# Shaping a nanobody against GreAB

An arginine in a loop of the target meets two acidic side chains and a tyrosine from the starting binder. The target is transcription elongation factor GreAB from a Syntrophomonadaceae bacterium, possibly a single domain of it, and the binder is a 112-residue nanobody. All structures and binding outcomes here are computed, not measured.

Target: MGKTKLSFPVLEKLQTHLACIEEEKCQLMDRIFPHISQERADFENELENYVDQLSRFIKSAKKSETQVDSVPFVVIGSEVTVLDLKRKKPLTFKLVGPCDDSKSGCISCMSPVGRSLVLRKVDEAVSVEVPAGLFQYRVQAINM

Starting binder: EVQLVESGGGLVQAGGSLRLSCVASGISVNRYFLAWYRQPPGNERDWVATIEYDDIDYADSVKGRFTVSRDNAKNTLYLQMNSLEPEDTATYYCWDLFLDIWGQGTLVTVSS

Structure prediction before any mutation:
Amino acid sequence: MGKTKLSFPVLEKLQTHLACIEEEKCQLMDRIFPHISQERADFENELENYVDQLSRFIKSAKKSETQVDSVPFVVIGSEVTVLDLKRKKPLTFKLVGPCDDSKSGCISCMSPVGRSLVLRKVDEAVSVEVPAGLFQYRVQAINM
Amino acid sequence: EVQLVESGGGLVQAGGSLRLSCVASGISVNRYFLAWYRQPPGNERDWVATIEYDDIDYADSVKGRFTVSRDNAKNTLYLQMNSLEPEDTATYYCWDLFLDIWGQGTLVTVSS
């Protein structure tokens, strides 16, 4: 239950984020995937899993008066540092949601790489194959 | 705020050449994985070429005829298309891998 301690501002951020997703889930799904399809079903399952894991984490977390801004897995809105395994080069991105403004230094949670990073923990690796190539990254750090 | 805008499409005869431009704003073309795709009329989008830092790859169907380059000062990705064939007729799109952002597209029509 008290497995992870989070600062009060980070915990409030996560609670607000979760509430926003739950309120807008159906509208978001219909906007992105207006028709029944396998892609819609896969995204819906991923979103439900994300909400469930985030909700469980928030319920188990304890408030801390010490500033703690790391979380145990990649969440939307977090800053993620990955190692590009092909180039041996670190990259840092802010993971953004489908409704967030895209900016330099961001990665979309809807992009092939961003989608693969959601809920990953430090030291986990992802492999993403698109027609353009194979992209392999390992999560090094997650900050809120 | 981040945008990709393609231009340079038009009507060209077979055997001709065109250069397409993709102007990026809000991101650097030097630091992101960008790609060219095309959508022939009535068909799905097909991958054309990718630039990842200094690595450039091409689909077999365009290899030797198309060349990708970039101008970092203008923050622009180029697709030089030579020896065009009617089968190259399509709307051409620029795509950013990390943001999953597409441009509006630019139409290329190759007539015989």

Numbering runs sequentially along each chain, without an antibody scheme. Mutations are always in the binder. Each mutant is built from and compared with the reference, the best design so far.

## Phe33Leu/Leu97His/Phe98Asn

Does Phe33Leu/Leu97His/Phe98Asn make the binder stick better?

Prediction: No, binding worsens. In the reference, Phe33 in CDR1 rests on target Phe135. In CDR3, Leu97 lies against target Pro112 and Val113, and Phe98 against Phe93, Ile107 and Val113. The mutant cannot be placed reliably. Polar side chains plausibly suit this greasy surface poorly, but no single mutation can be blamed.

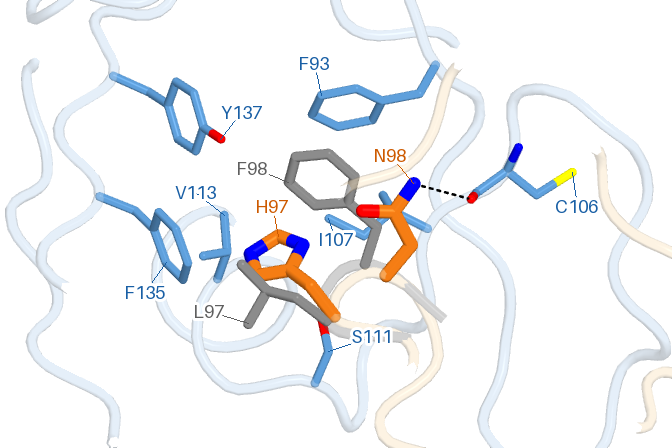
Phe98Asn and Leu97His near target Phe93, Ile107 and Val113, with old side chains gray, new ones orange and target residues blue. These views use one predicted model apiece and draw its polar contacts as dashes; the discussion ignores those that don't recur across predictions.

## Tyr53Ile/Asp55Tyr/Leu97Phe

Is Tyr53Ile/Asp55Tyr/Leu97Phe a help, a hindrance or neither?

Prediction: A hindrance. In the reference's CDR2, Tyr53 leans on target Arg87 and Asp55 forms a salt bridge with it. The mutant removes that charge and enlarges Leu97 beside target Pro112. Either may matter, but no dependable complex emerges to tell us.

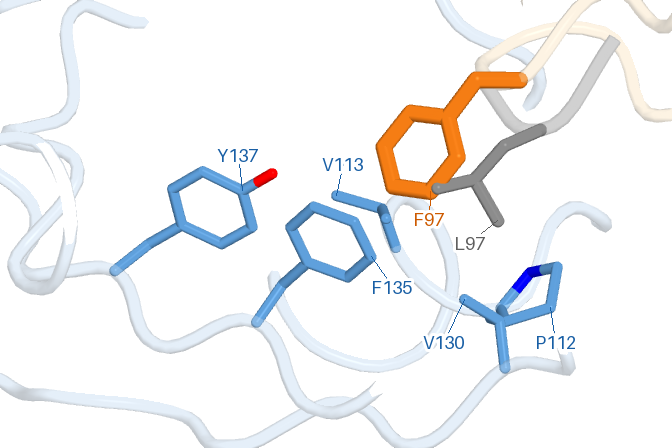
Leu97Phe with target Pro112, Val113 and Val130.

## Phe98Tyr

Could Phe98Tyr give a tighter hold on the target?

Prediction: No, the hold stays similar. Tyrosine keeps the ring's packing and the backbone hydrogen bonds to target Ser108 and Ser111, and adds a hydrogen bond to target Tyr137. Binder Phe33 and Asp55 also gain packing on target Ala132 and Arg87, respectively. The new bond may only repay the cost of taking a hydroxyl out of water. The reference stays.

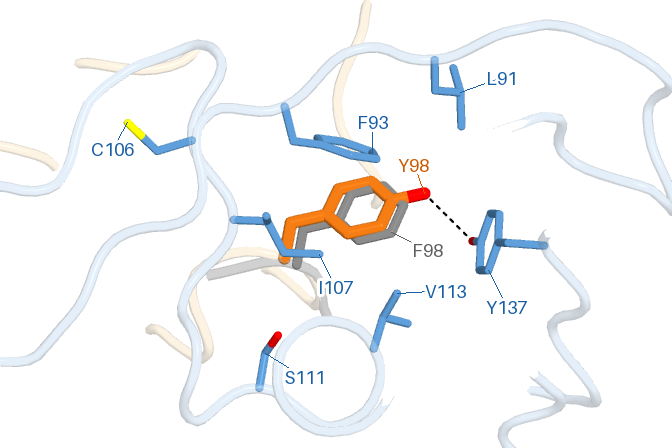
Phe98Tyr with target Phe93, Ile107 and Tyr137.

## Tyr32Arg/Tyr53Met/Phe98Tyr

Does Tyr32Arg/Tyr53Met/Phe98Tyr reduce affinity?

Prediction: Yes, affinity seems to fall, and the binder's position becomes uncertain. Phe98Tyr is neutral alone, so suspicion falls on replacing Tyr32, which hydrogen-bonds to the backbone of target Gly105, or Tyr53, whose ring meets target Arg87.

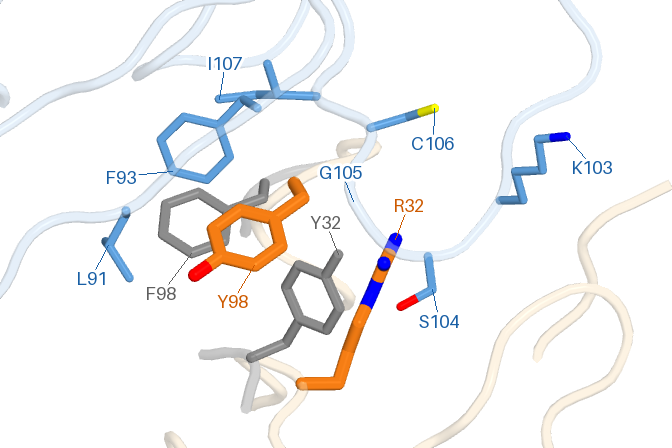
Phe98Tyr and Tyr32Arg with target Phe93, Gly105 and Ile107.

## Leu99Val

Would you expect Leu99Val to help the binder engage?

Prediction: No, it should hinder engagement. Leu99 in CDR3 nestles against target Ser102, Cys106 and Ile107. Valine is shorter and branches nearer the backbone, so it may fit them poorly, though no trustworthy pose shows this.

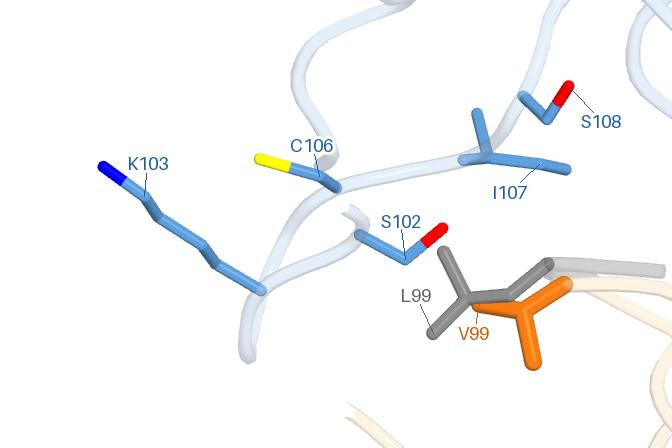
Leu99Val with target Ser102, Cys106 and Ile107.

## Leu99Arg

Does Leu99Arg improve binding?

Prediction: No, it makes binding worse, and the model finds no clear placement. Arginine has ample reach, but brings a charge to a spot where leucine packs against uncharged residues, which is probably costly.

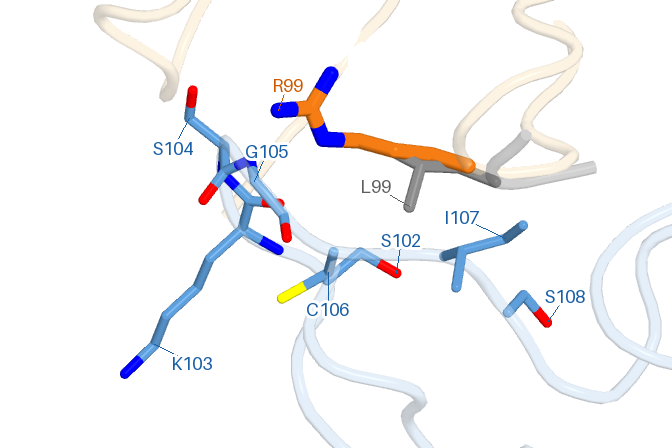
Leu99Arg laid onto the reference's pose, with target Ser102, Lys103 and Cys106.

## Phe33Leu/Tyr53Val/Ile101Met

What is your verdict on Phe33Leu/Tyr53Val/Ile101Met?

Prediction: A hindrance, with the complex left unresolved. Ile101 in CDR3 only grazes target Ser102, so losing the rings that meet target Phe135 and Arg87 seems the likelier cause, though none of the mutations is isolated.

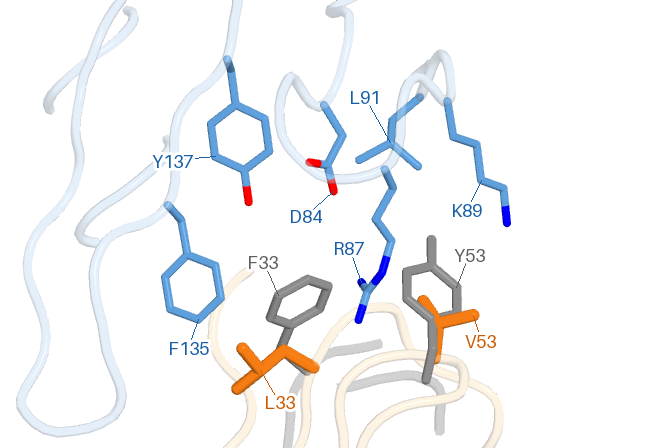
Phe33Leu and Tyr53Val with target Arg87, Lys89 and Phe135.

## Phe98Val

Could Phe98Val tighten the binder's grip?

Prediction: No, the grip loosens, and no convincing arrangement is found. Valine is hydrophobic but probably too small to span target Phe93, Ile107 and Val113 as the ring does.

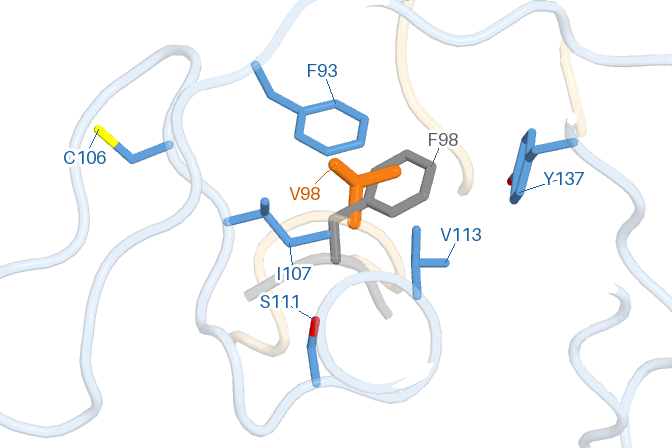
Phe98Val with target Phe93, Ile107 and Val113.

## Phe98Ile

Does Phe98Ile lower affinity for the target?

Prediction: Yes, affinity seems to decrease, again without a reliable pose. One carbon more than valine apparently cannot replace a broad, flat ring in this pocket.

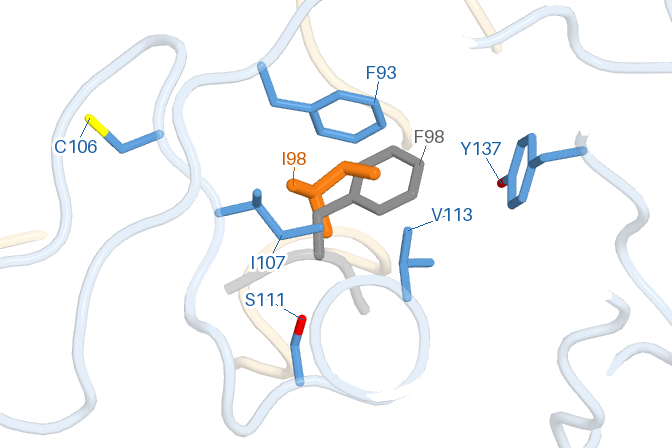
Phe98Ile with target Phe93, Ile107 and Val113.

## Leu99Ile

Should Leu99Ile help the binder engage?

Prediction: No, it should hinder, and the placement is doubtful. Isoleucine matches leucine in size and greasiness, which suggests that shape matters against target Ser102, Cys106 and Ile107. Like valine, it branches next to the backbone.

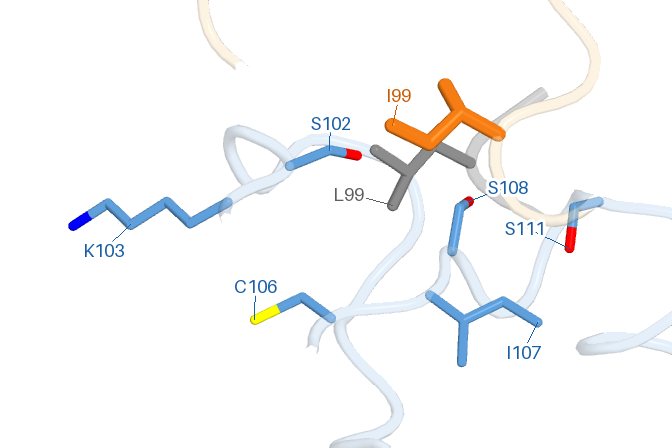
Leu99Ile with target Ser102, Cys106 and Ile107.

## Phe98Leu

Does Phe98Leu make the binder stick better?

Prediction: No, binding worsens, and the model cannot settle on a complex. Leucine lacks the early branch of valine and isoleucine yet also loses, so the pocket by target Phe93 seems to need aromatic bulk.

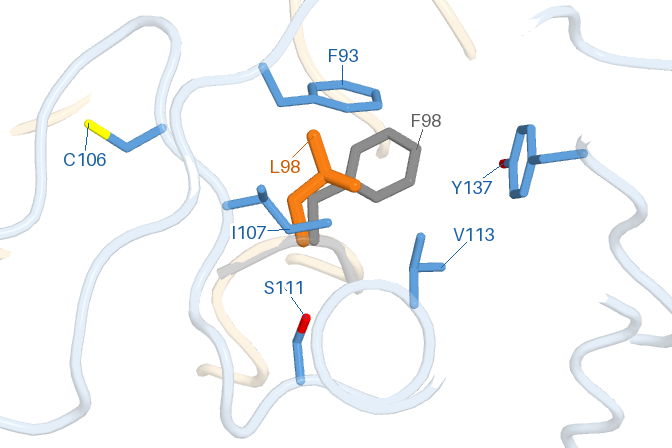
Phe98Leu with target Phe93, Ile107 and Val113.

## Tyr32Glu/Glu52Tyr/Phe98Trp

Is Tyr32Glu/Glu52Tyr/Phe98Trp a help, a hindrance or neither?

Prediction: A help, and a large one. Trp98 keeps phenylalanine's packing and backbone hydrogen bonds while also reaching target Leu91 and Phe135, plausibly filling the pocket more completely.

In CDR2, Glu52 offers a salt bridge and a backbone hydrogen bond to target Arg87 and touches Phe135, but sits near the like charge of target Asp84. Tyr52 gives up those contacts and the likely repulsion, and still packs against Arg87. Glu32 loses the bond to target Gly105 and finds no lasting partner.

Elsewhere, binder Tyr53, Asp57 and Trp95 gain contact with target Lys89, Ala132 and Pro131, respectively, while binder Phe33 leaves Phe135 and Leu97 leaves Val113. The credit cannot be divided among the three mutations, and all carry forward in the new reference.

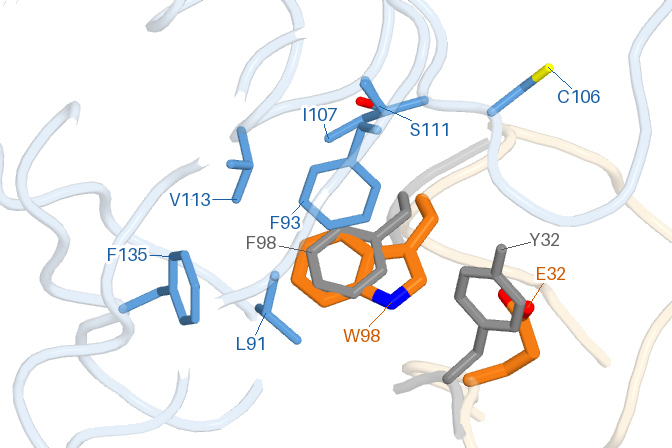
Phe98Trp and Tyr32Glu with target Leu91, Phe93, Ile107 and Phe135.

## Ser28Asp

Could Ser28Asp give a tighter hold?

Prediction: Yes, a tighter hold. Neither serine nor aspartate at this CDR1 position touches the target consistently, so the contacts do not explain the gain. This mutant becomes the reference.

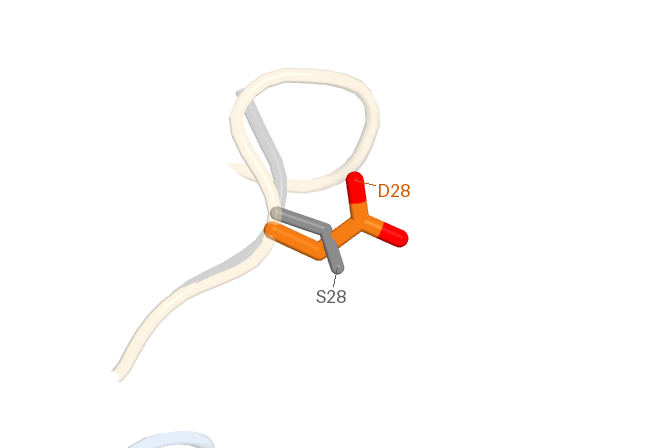
Ser28Asp, with no target residue close enough to draw.

## Arg31Ala

Does Arg31Ala reduce affinity?

Prediction: No, affinity seems steady. Arg31 in CDR1 only brushes target Ser104, and alanine makes no stable contact, so little appears to be at stake. The reference keeps Arg31.

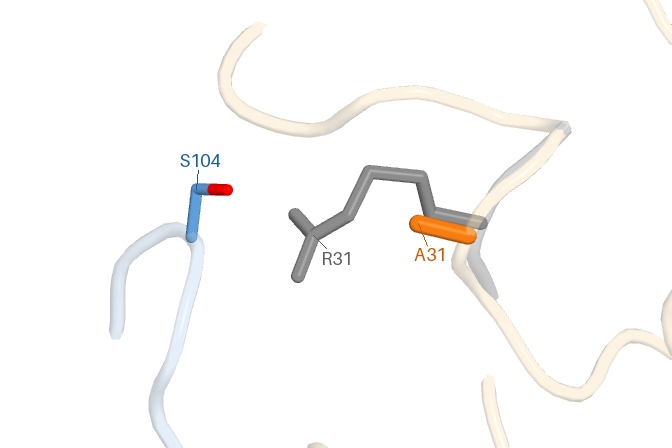
Arg31Ala with target Ser104.

## Gly26His/Phe33Tyr/Leu99Ile

Would you expect Gly26His/Phe33Tyr/Leu99Ile to help engagement?

Prediction: No, it should hinder. In CDR1, His26 skims target Ser104 as glycine does, and Tyr33 keeps the contact Phe33 now has with target Val130. Ile99 retains target Ser102 but loses Cys106. That fits the earlier setback with Leu99Ile alone, although the other mutations may contribute. None is kept.

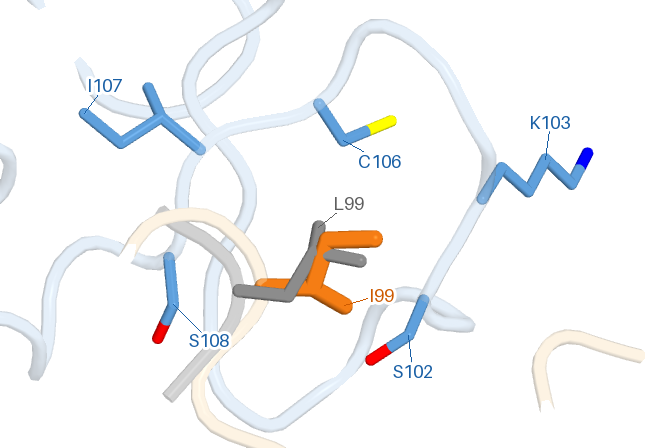
Leu99Ile with target Ser102, Cys106 and Ile107.

## The resulting design

The best design carries Ser28Asp/Tyr32Glu/Glu52Tyr/Phe98Trp. It is predicted to bind far better than the start, with moderate confidence in the modelled interface.

Final binder: EVQLVESGGGLVQAGGSLRLSCVASGIDVNREFLAWYRQPPGNERDWVATIYYDDIDYADSVKGRFTVSRDNAKNTLYLQMNSLEPEDTATYYCWDLWLDIWGQGTLVTVSS

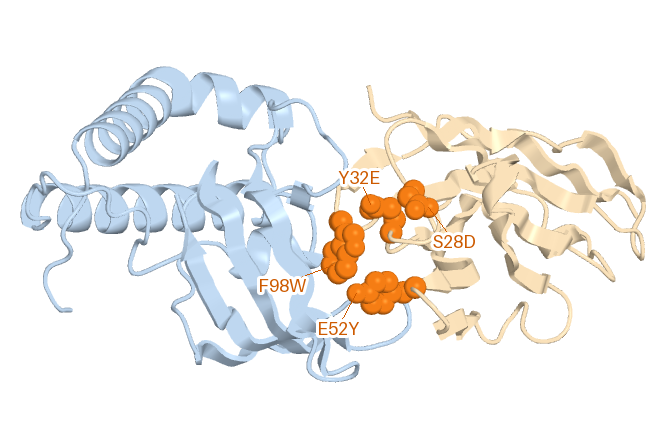
The whole final complex, with the target pale blue, the binder pale orange and side chains that differ from the start as orange spheres.

## What this target wants

The predictions favor a large aromatic at binder position 98, set among target Leu91, Phe93, Ile107, Val113 and Phe135, with its backbone bonded to Ser108 and Ser111. The best design uses tryptophan, though that mutation is never tested alone. Next door, they favor leucine at 99 against target Ser102 and Cys106.

Around this core, binder Phe33, Trp47, Trp95 and Leu97 cover the nonpolar surface of target Pro112, Val130, Pro131 and Ala132. Binder Tyr52 and Tyr53 lay rings against target Arg87, with Tyr52 also reaching Phe135, and Asp55 pairs with target Lys86 and Arg87. The evidence for these side chains comes from contacts and combined mutations only. Asp28 is favored for reasons the contacts leave open.

The predictions argue against aliphatic residues at 98 and against valine, isoleucine or arginine at 99. More tentatively, they discourage stripping rings from 33 and 53 or placing an acid near target Asp84.